# Antibody variants against a microsporidian transcription elongation factor 1 homolog

The target is transcription elongation factor 1 homolog from Microsporidia: MGRKKTLRSKMKRKSAKSGLESRFNCPECSNENVVQCKVDKKINRGTAYCTVCNASFTCKINNLSQPIDVYSNWIDNLNENN

The starting antibody Fv, numbered sequentially along each chain, is: VH: QVQLVQSGAEVKKPGSSVKVSCKASGGSLSSSAVSWVRQAPGQGLEWMGWILRIFGVPNYAQKFQGRVIITADESSNTAYMELNSLKSEDTAVYYCAKRPDLDGEYYSSFDLFLLGIWGQGTMVTVSS VL: DIVLTQTPLSLPVSLGDQASISCRSSQSLLYSNGETYLHWYLQKPGQSPKLLIYKASNRESGVPDRFSGSGSGTDFTLKISRVEAEDLGVYFCSQALERTPLTFGAGTKLELK

Structure prediction before any mutation:
């Protein structure tokens, strides 16, 4: 069974891979793995930020929102404006 | 709603450093960038850099790279700008600024850098 | 860097005059989302700048309707239909399309003749 590997992979991904959040490709400059996302549940806002070109996106969130949801909202917003 | 209150005026000698504080009152420093802008006497406005508080990540104008340090402290709701190796041409009023809190569903980075709320300014005089 | 050129640098007026201030950008400030990232600020003597017009033509809350912004692409105008004493000061245009650096025009001083 893969239970020990699954638990180890979960812990490794959370602590080792990105330091804070999973990284994503920037939709503005197209650089890979340069977008960080965070949520701030105190003000119900999430922010995505590109460490290369400084593009960013902030949106409303709810208590169930995760950092990837912020990134998905950014991508959806760009598609709606094309 | 949010007000930005800056530290008091300073007189400095060439070669020294200054650290200006910018405390938010009446609300939080939101997930918007906090920008620092200066104005030499009788001159225009010059952007120095910004910090995106939620990430703690500063960005500096090339002119100030290596001399400016912009930070933010979440626990005290305060942003800071430190300028090192001061010269007489650094004599200016230093402002912090941020976007107003908007009730929009989405904000791009372009909306995040709208400077709707300004601190009162901090005069820094650099003279022998 | 995006350069903003304001004209005139000094605009002497009488109270009640119409005033017009120009800002020209070295690059288009229209973004693909249909928005134009040109803003106007007024700085009265001894005060911080105050946001006046955002995204070329939108008045900030509390700004009187005698102020209007217009223009697109690279050429922008701020108009005051009847200048009042509280309108005197220095007007700056600013662009926020290029975020590092944000840039400002040199300013236009609106002053009494």
């Amino acid at each position: 069974m893969g239970r020990k590997k699954t638990l180890r992979s979960k812990m490794k991904r959370k602590s080792a891979k990105s330091g804070l959040e999973s990284r994503f490709n920037c939709p503005e400059c197209s650089n890979e793995n340069v977008v960080q996302c965070k949520v701030d549940k105190k003000i119900n806002r999430g922010t995505a930020y590109c460490t290369v070109c400084n593009a960013s996106f902030t949106c409303k969130i709810n208590n169930l929102s995760q950092p990837i949801d912020v990134y998905s909202n950014w991508i959806d917003n760009l598609n709606e404006n094309n | 709603q949010v007000q930005l209150v800056q530290s008091g005026a300073e007189v400095k000698k060439p070669g020294s450093s200054v650290k200006v504080s910018c405390k938010a009152s009446g609300g939080s420093l939101s997930s918007s960038a906090v920008s620092w802008v200066r104005q030499a006497p009788g001159q225009g406005l010059e952007w120095m850099g910004w910090i995106l508080r939620i990430f703690g990540v500063p960005n500096y104008a090339q002119k100030f790279q290596g001399r400016v340090i912009i930070t933010a402290d979440e626990s005290s709701n305060t942003a800071y700008m430190e300028l090192n190796s001061l010269k007489s041409e650094d004599t200016a009023v230093y402002y912090c600024a941020k976007r107003p809190d908007l009730d929009g569903e989405y904000y791009s980075s372009f909306d995040l850098f709208l400077l709707g709320i300004w601190g009162q300014g901090t005069m820094v005089t650099v003279s022998s | 860097d995006i350069v903003l050129t304001q004209t005139p640098l000094s605009l002497p007026v009488s109270l009640g005059d119409q005033a017009s201030i120009s800002c020209r950008s070295s690059q288009s400030l229209l973004y693909s989302n249909g928005e134009t990232y040109l803003h106007w600020y007024l700085q009265k003597p001894g005060q911080s700048p105050k946001l006046l017009i955002y995204k070329a033509s939108n008045r900030e809350s509390g700004v009187p309707d005698r102020f209007s912004g217009s223009g697109s692409g690279t050429d922008f105008t701020l108009k005051i239909s009847r200048v009042e004493a509280e309108d005197l000061g220095v007007y700056f245009c600013s662009q926020a399309l290029e975020r590092t650096p944000l840039t400002f025009g040199a300013g236009t001083k609106l002053e009494l003749k």

All structures and outcomes here come from computer predictions, and none is an experimental measurement.

## The CDR-H2 and CDR-H3 contact surfaces

Problem: The starting design is the current lead. What does VH I54L, in CDR-H2, do to it?

Solution: Predicted affinity is essentially unchanged, and the current lead stays. Like Ile54, VH Leu54 packs against target Lys38 and hydrogen-bonds to it through the backbone, so either isomer seems to serve. Elsewhere, VL Tyr31 gains packing on target Glu28, while VH Val57 loses its packing on target Tyr49 and VH Asn59 its hydrogen bond to target Asn54.

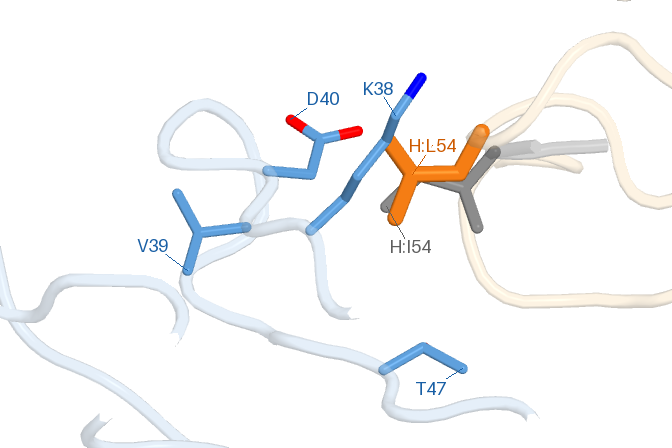
VH I54L beside target Lys38, Val39, Asp40 and Thr47, with the old side chain in gray, the new one in orange and target residues in blue. Each close-up shows one of several predicted models, with close polar atoms joined by dashes; the description keeps to bonds found in a majority of the models.

Problem: How does VH F55Y, at the next CDR-H2 position, fare?

Solution: This variant is expected to be a weaker binder and is dropped. VH Phe55 lies against target Gln36, Cys37, Lys38, Thr47 and Tyr49. With tyrosine, the model cannot settle on a binding arrangement. The added hydroxyl may be too bulky or too polar for this patch.

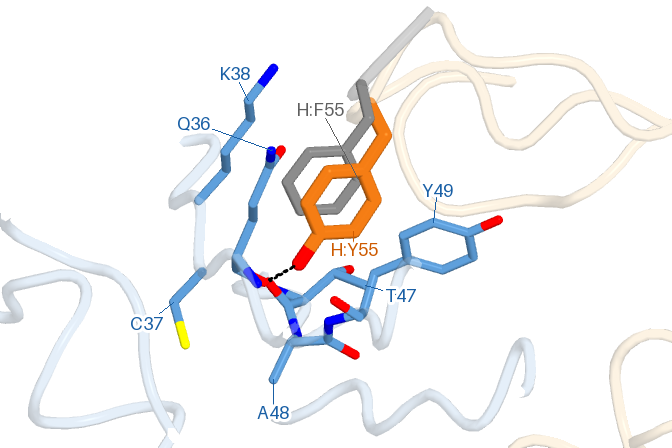
VH F55Y with target Gln36, Cys37, Lys38, Thr47 and Tyr49.

Problem: What follows from VH E105G in CDR-H3?

Solution: Predicted affinity falls, so the current lead stands. VH Glu105 forms a backbone-to-backbone hydrogen bond with target Lys60, whereas the glycine variant cannot be placed reliably. Glycine could make the same bond, but its flexibility may loosen the loop, and it also removes a negative charge near the lysine.

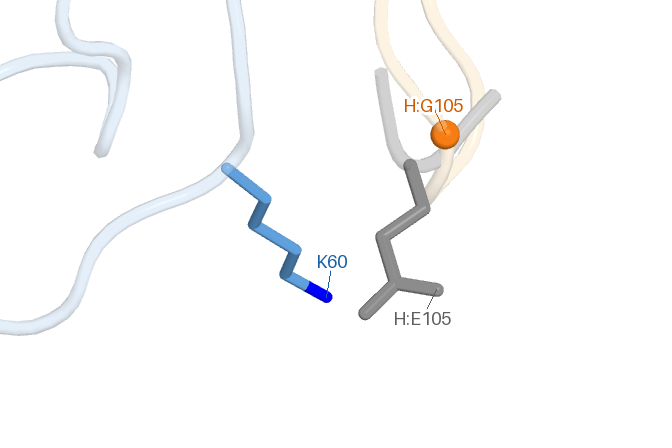
VH E105G with target Lys60.

Problem: What happens when VH I54H and VH N59Y are made together in CDR-H2?

Solution: Predicted affinity falls sharply, and neither replacement is kept. In the current lead, VH Ile54 rests on target Lys38, and VH Asn59 hydrogen-bonds to target Tyr49 and Asn54. The variant has no dependable modelled arrangement. Histidine may suit the lysine's hydrocarbon stem poorly, or tyrosine may crowd the site, but the two effects cannot be separated.

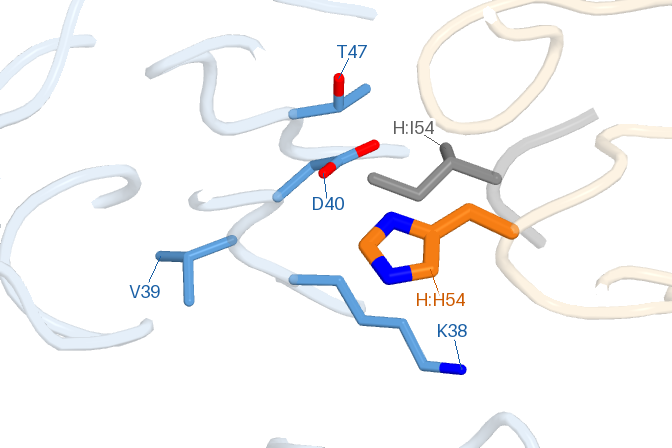
VH I54H, one of the paired replacements, with target Lys38, Val39, Asp40 and Thr47.

## The heavy-chain loops around target Arg45 and Glu28

Problem: How does the CDR-H3 pair VH G104D and VH S108T compare with the current lead?

Solution: It is expected to be a stronger binder and becomes the current lead. VH Asp104 keeps glycine's backbone hydrogen bond to target Arg45, and VH Thr108, like serine, only grazes target Ser56 and Phe57. VH Ser109 gains a backbone hydrogen bond to target Ser56, and VL Arg99 gains packing on target Asn54. Both new residues restrict the backbone more than the old ones and may steady the loop, though neither can be credited alone.

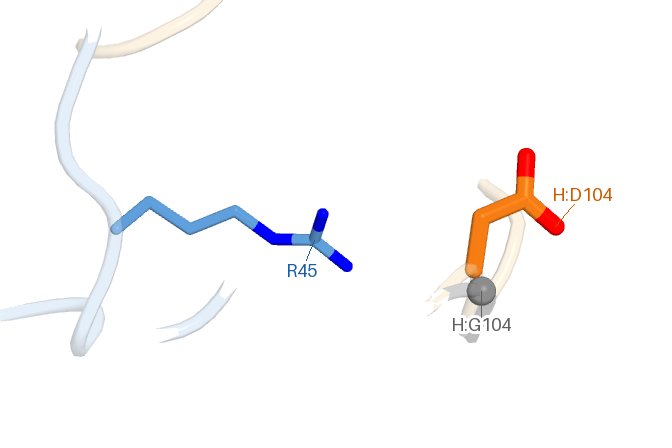
VH G104D, one of the paired replacements, with target Arg45.

Problem: What is the effect of VH F110Y, further along CDR-H3?

Solution: Predicted affinity rises, and Tyr110 joins the current lead. Either ring makes only marginal contact with target Glu28, and VL Arg99 actually loses its salt bridge to that glutamate. The contacts do not explain the gain.

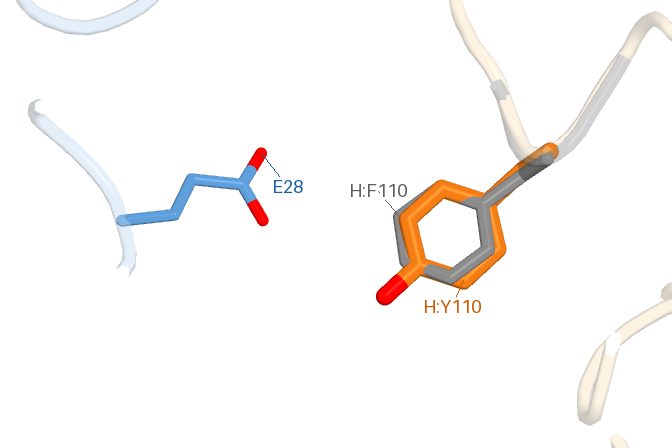
VH F110Y with target Glu28.

Problem: What comes of combining VH R53P in CDR-H2 with VH D104G in CDR-H3?

Solution: The variant is expected to be a much weaker binder and is set aside. VH Arg53 forms a salt bridge with target Asp40, while proline makes no lasting contact. VH Gly104 loses the backbone hydrogen bond to target Arg45, and VH Asp103 loses its salt bridge to target Lys60. Lost charge pairs and altered loop shapes are both plausible causes, and the share of each replacement is unknown.

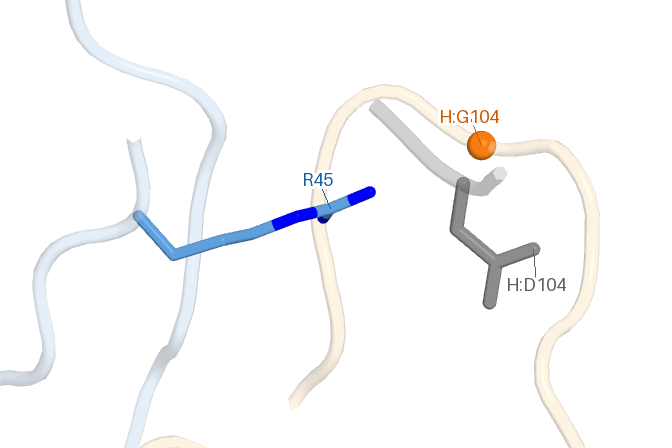
VH D104G, one of the paired replacements, with target Arg45.

Problem: Does VH L102I, in CDR-H3, alter the prediction?

Solution: Predicted affinity holds about level, and the current lead keeps Leu102. Both side chains merely brush target Arg45, which probably explains why moving the branch point matters so little.

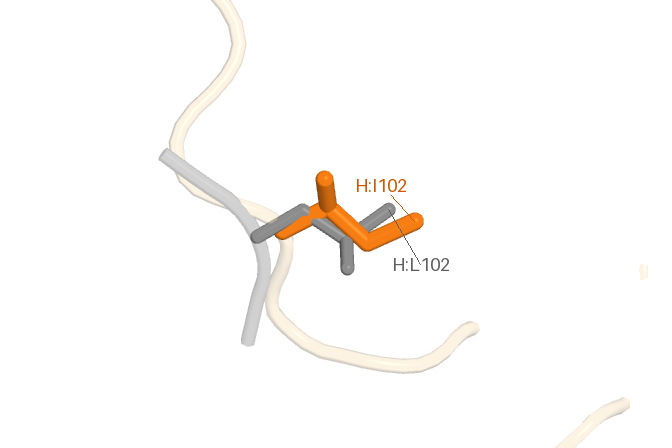
VH L102I, with no target residue near enough to be drawn.

## CDR-H3 along the target's Ser56–Lys60 strand

Problem: How does VH D103R, which reverses a charge in CDR-H3, fare?

Solution: Predicted affinity drops steeply, and Asp103 stays. Its salt bridge with target Lys60 disappears, and arginine finds no stable partner. VH Leu102 gains packing on target Arg45, but the backbone hydrogen bonds from VH Asp104 to target Arg45 and from VH Ser109 to target Ser56 are lost. A positive side chain is probably repelled by this basic patch, disturbing the loop.

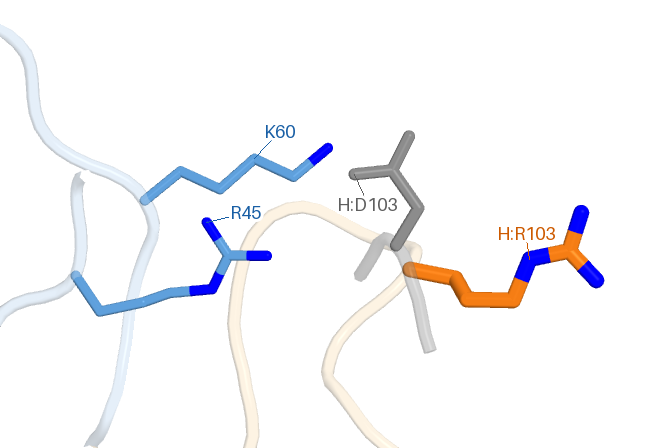
VH D103R with target Arg45 and Lys60.

Problem: What does VH Y107N do in the middle of CDR-H3?

Solution: This variant is expected to be a far weaker binder and is not carried forward. VH Tyr107 packs on target Thr58 and pairs with its backbone. With asparagine, the modelled placement becomes uncertain. The ring likely supports that pairing by covering the strand, which a small polar side chain cannot do as well.

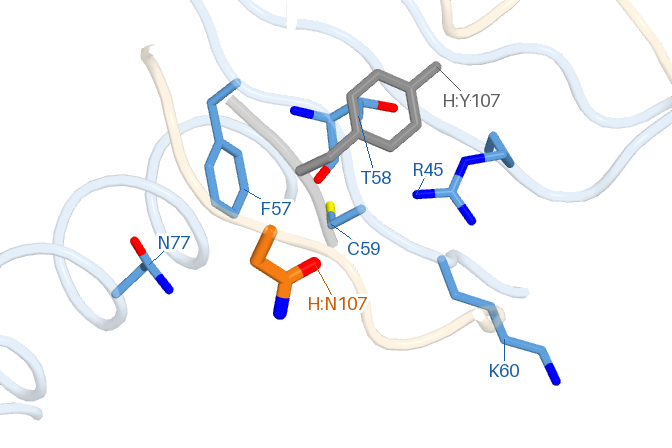
VH Y107N with target Arg45, Phe57, Thr58, Cys59 and Lys60.

Problem: What is the result of VH L112H, later in CDR-H3?

Solution: Predicted affinity falls, and the current lead retains Leu112. Leucine scarcely reaches target Ser56, whereas histidine hydrogen-bonds to it, so the contacts alone do not account for the loss. A new hydrogen bond may fail to repay the cost of stripping water from polar groups, or leucine may help shape the loop.

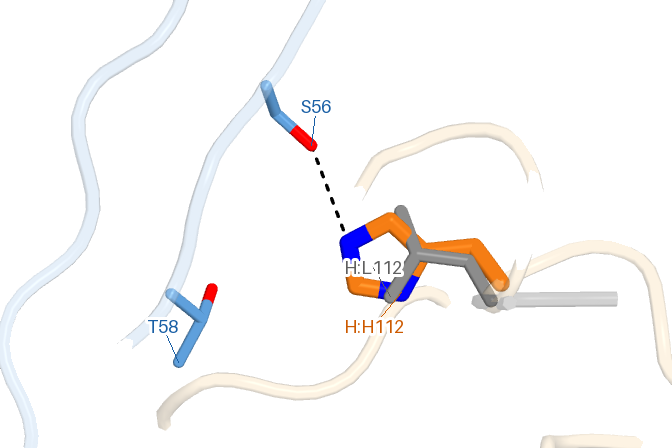
VH L112H with target Ser56 and Thr58.

Problem: How does VH Y106W, in CDR-H3, compare with the current lead?

Solution: The variant is expected to be a stronger binder and takes over as the current lead. VH Tyr106 packs on target Phe57, Cys59 and Asn77 and hydrogen-bonds to Asn77. Tryptophan gives up that bond but packs on the same residues, and VL Arg99 regains its salt bridge to target Glu28. The larger ring probably covers this surface between strand and helix more fully.

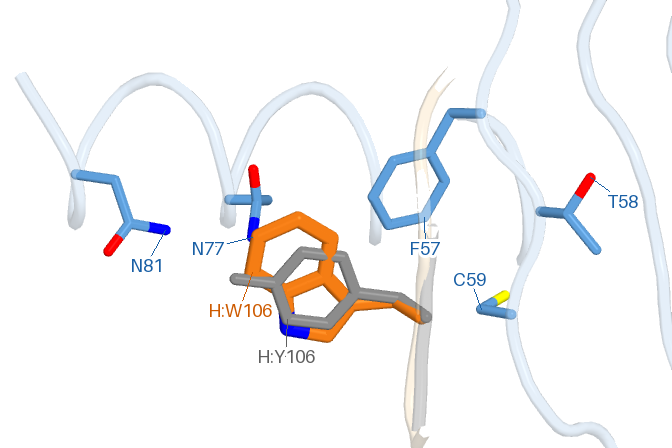
VH Y106W with target Phe57, Cys59, Asn77 and Asn81.

Problem: What happens when VH W106Y and VH T108S restore the starting residues at both positions?

Solution: Predicted affinity falls a long way, so Trp106 and Thr108 remain. VH Tyr106 recovers its hydrogen bond to target Asn77, and VH Ser108 still only skims target Ser56 and Phe57. VH Ser109 loses a backbone hydrogen bond to target Ser56, the one that appeared when Thr108 came in. The previous variant already favors tryptophan over tyrosine. The size of this loss suggests that threonine helps too, although it is never changed alone.

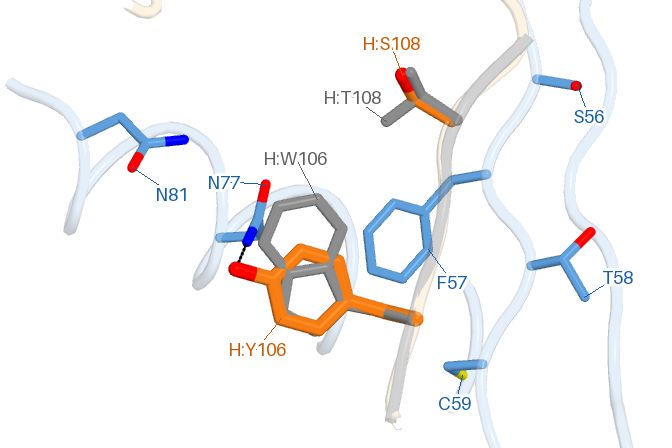
VH W106Y and VH T108S with target Ser56, Phe57, Cys59 and Asn77.

Problem: What does the neutral residue introduced by VH D103T do in CDR-H3?

Solution: The variant is expected to be a weaker binder, and the current lead is unchanged. Threonine cannot reproduce the salt bridge from VH Asp103 to target Lys60, and it only lightly touches target Arg45 and Lys60. VH Ile54 also loses its backbone hydrogen bond to target Lys38. Together with the larger loss for arginine, this suggests that the position prefers a negative charge.

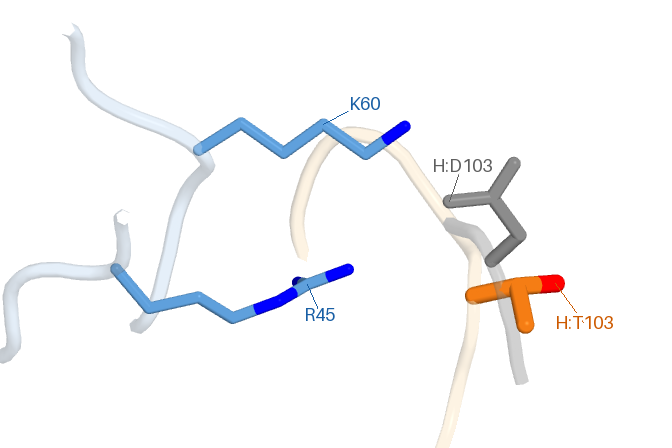
VH D103T with target Arg45 and Lys60.

## CDR-H2 beside target Lys38

Problem: How does VH I54L fare now that CDR-H3 has changed?

Solution: Predicted affinity again stays about the same, and Ile54 is retained. Leucine preserves both the packing on target Lys38 and the backbone hydrogen bond to it, so the two isomers appear interchangeable here.

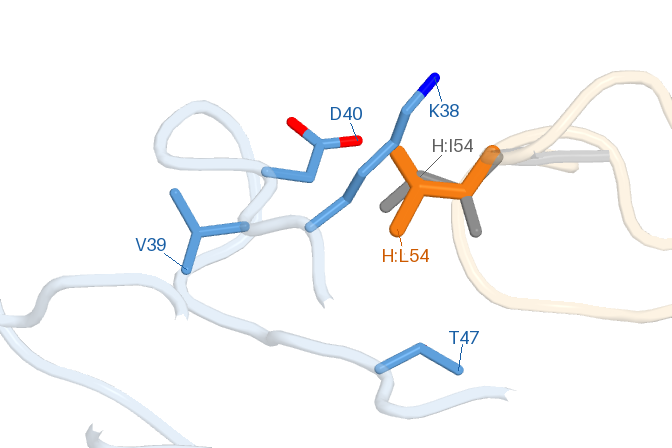
VH I54L with target Lys38, Val39, Asp40 and Thr47.

## The whole interface

The best design overall carries VH G104D, Y106W, S108T and F110Y. Its interface is modelled with confidence, and it is expected to be a much stronger binder than the starting design.

Its sequence is: VH: QVQLVQSGAEVKKPGSSVKVSCKASGGSLSSSAVSWVRQAPGQGLEWMGWILRIFGVPNYAQKFQGRVIITADESSNTAYMELNSLKSEDTAVYYCAKRPDLDDEWYTSYDLFLLGIWGQGTMVTVSS VL: DIVLTQTPLSLPVSLGDQASISCRSSQSLLYSNGETYLHWYLQKPGQSPKLLIYKASNRESGVPDRFSGSGSGTDFTLKISRVEAEDLGVYFCSQALERTPLTFGAGTKLELK

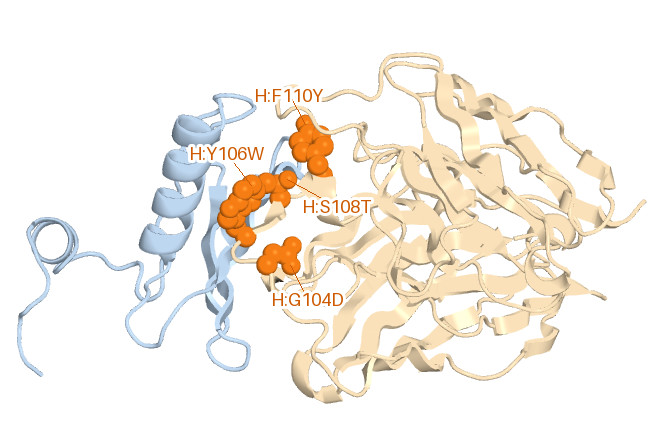
The whole final complex, with the target in pale blue, the antibody in pale orange and side chains that differ from the start as orange spheres.

The predictions favor a CDR-H3 that pairs its backbone with target Ser56, Thr58 and Lys60, through VH Ser109, Tyr107 and Glu105 respectively. They favor tryptophan at VH 106 against target Phe57, Cys59 and Asn77, and tyrosine at VH 107 over target Thr58. Acidic residues at VH 103 and 105 form salt bridges with target Lys60. VH Asp104 and Thr108 are favored as a pair, and VH Tyr110 for reasons that remain unclear.

In CDR-H2, the modelled interface favors phenylalanine at VH 55 on the patch around target Lys38 and Tyr49, with isoleucine or leucine at VH 54. VH Trp50 and Asn59 meet target Asn54, while VL Arg99 supplies a positive charge for target Glu28.

The predictions disfavor arginine or threonine at VH 103, glycine at VH 105, asparagine at VH 107, histidine at VH 112 and tyrosine at VH 55. They also disfavor the VH combinations I54H with N59Y, R53P with D104G, and W106Y with T108S.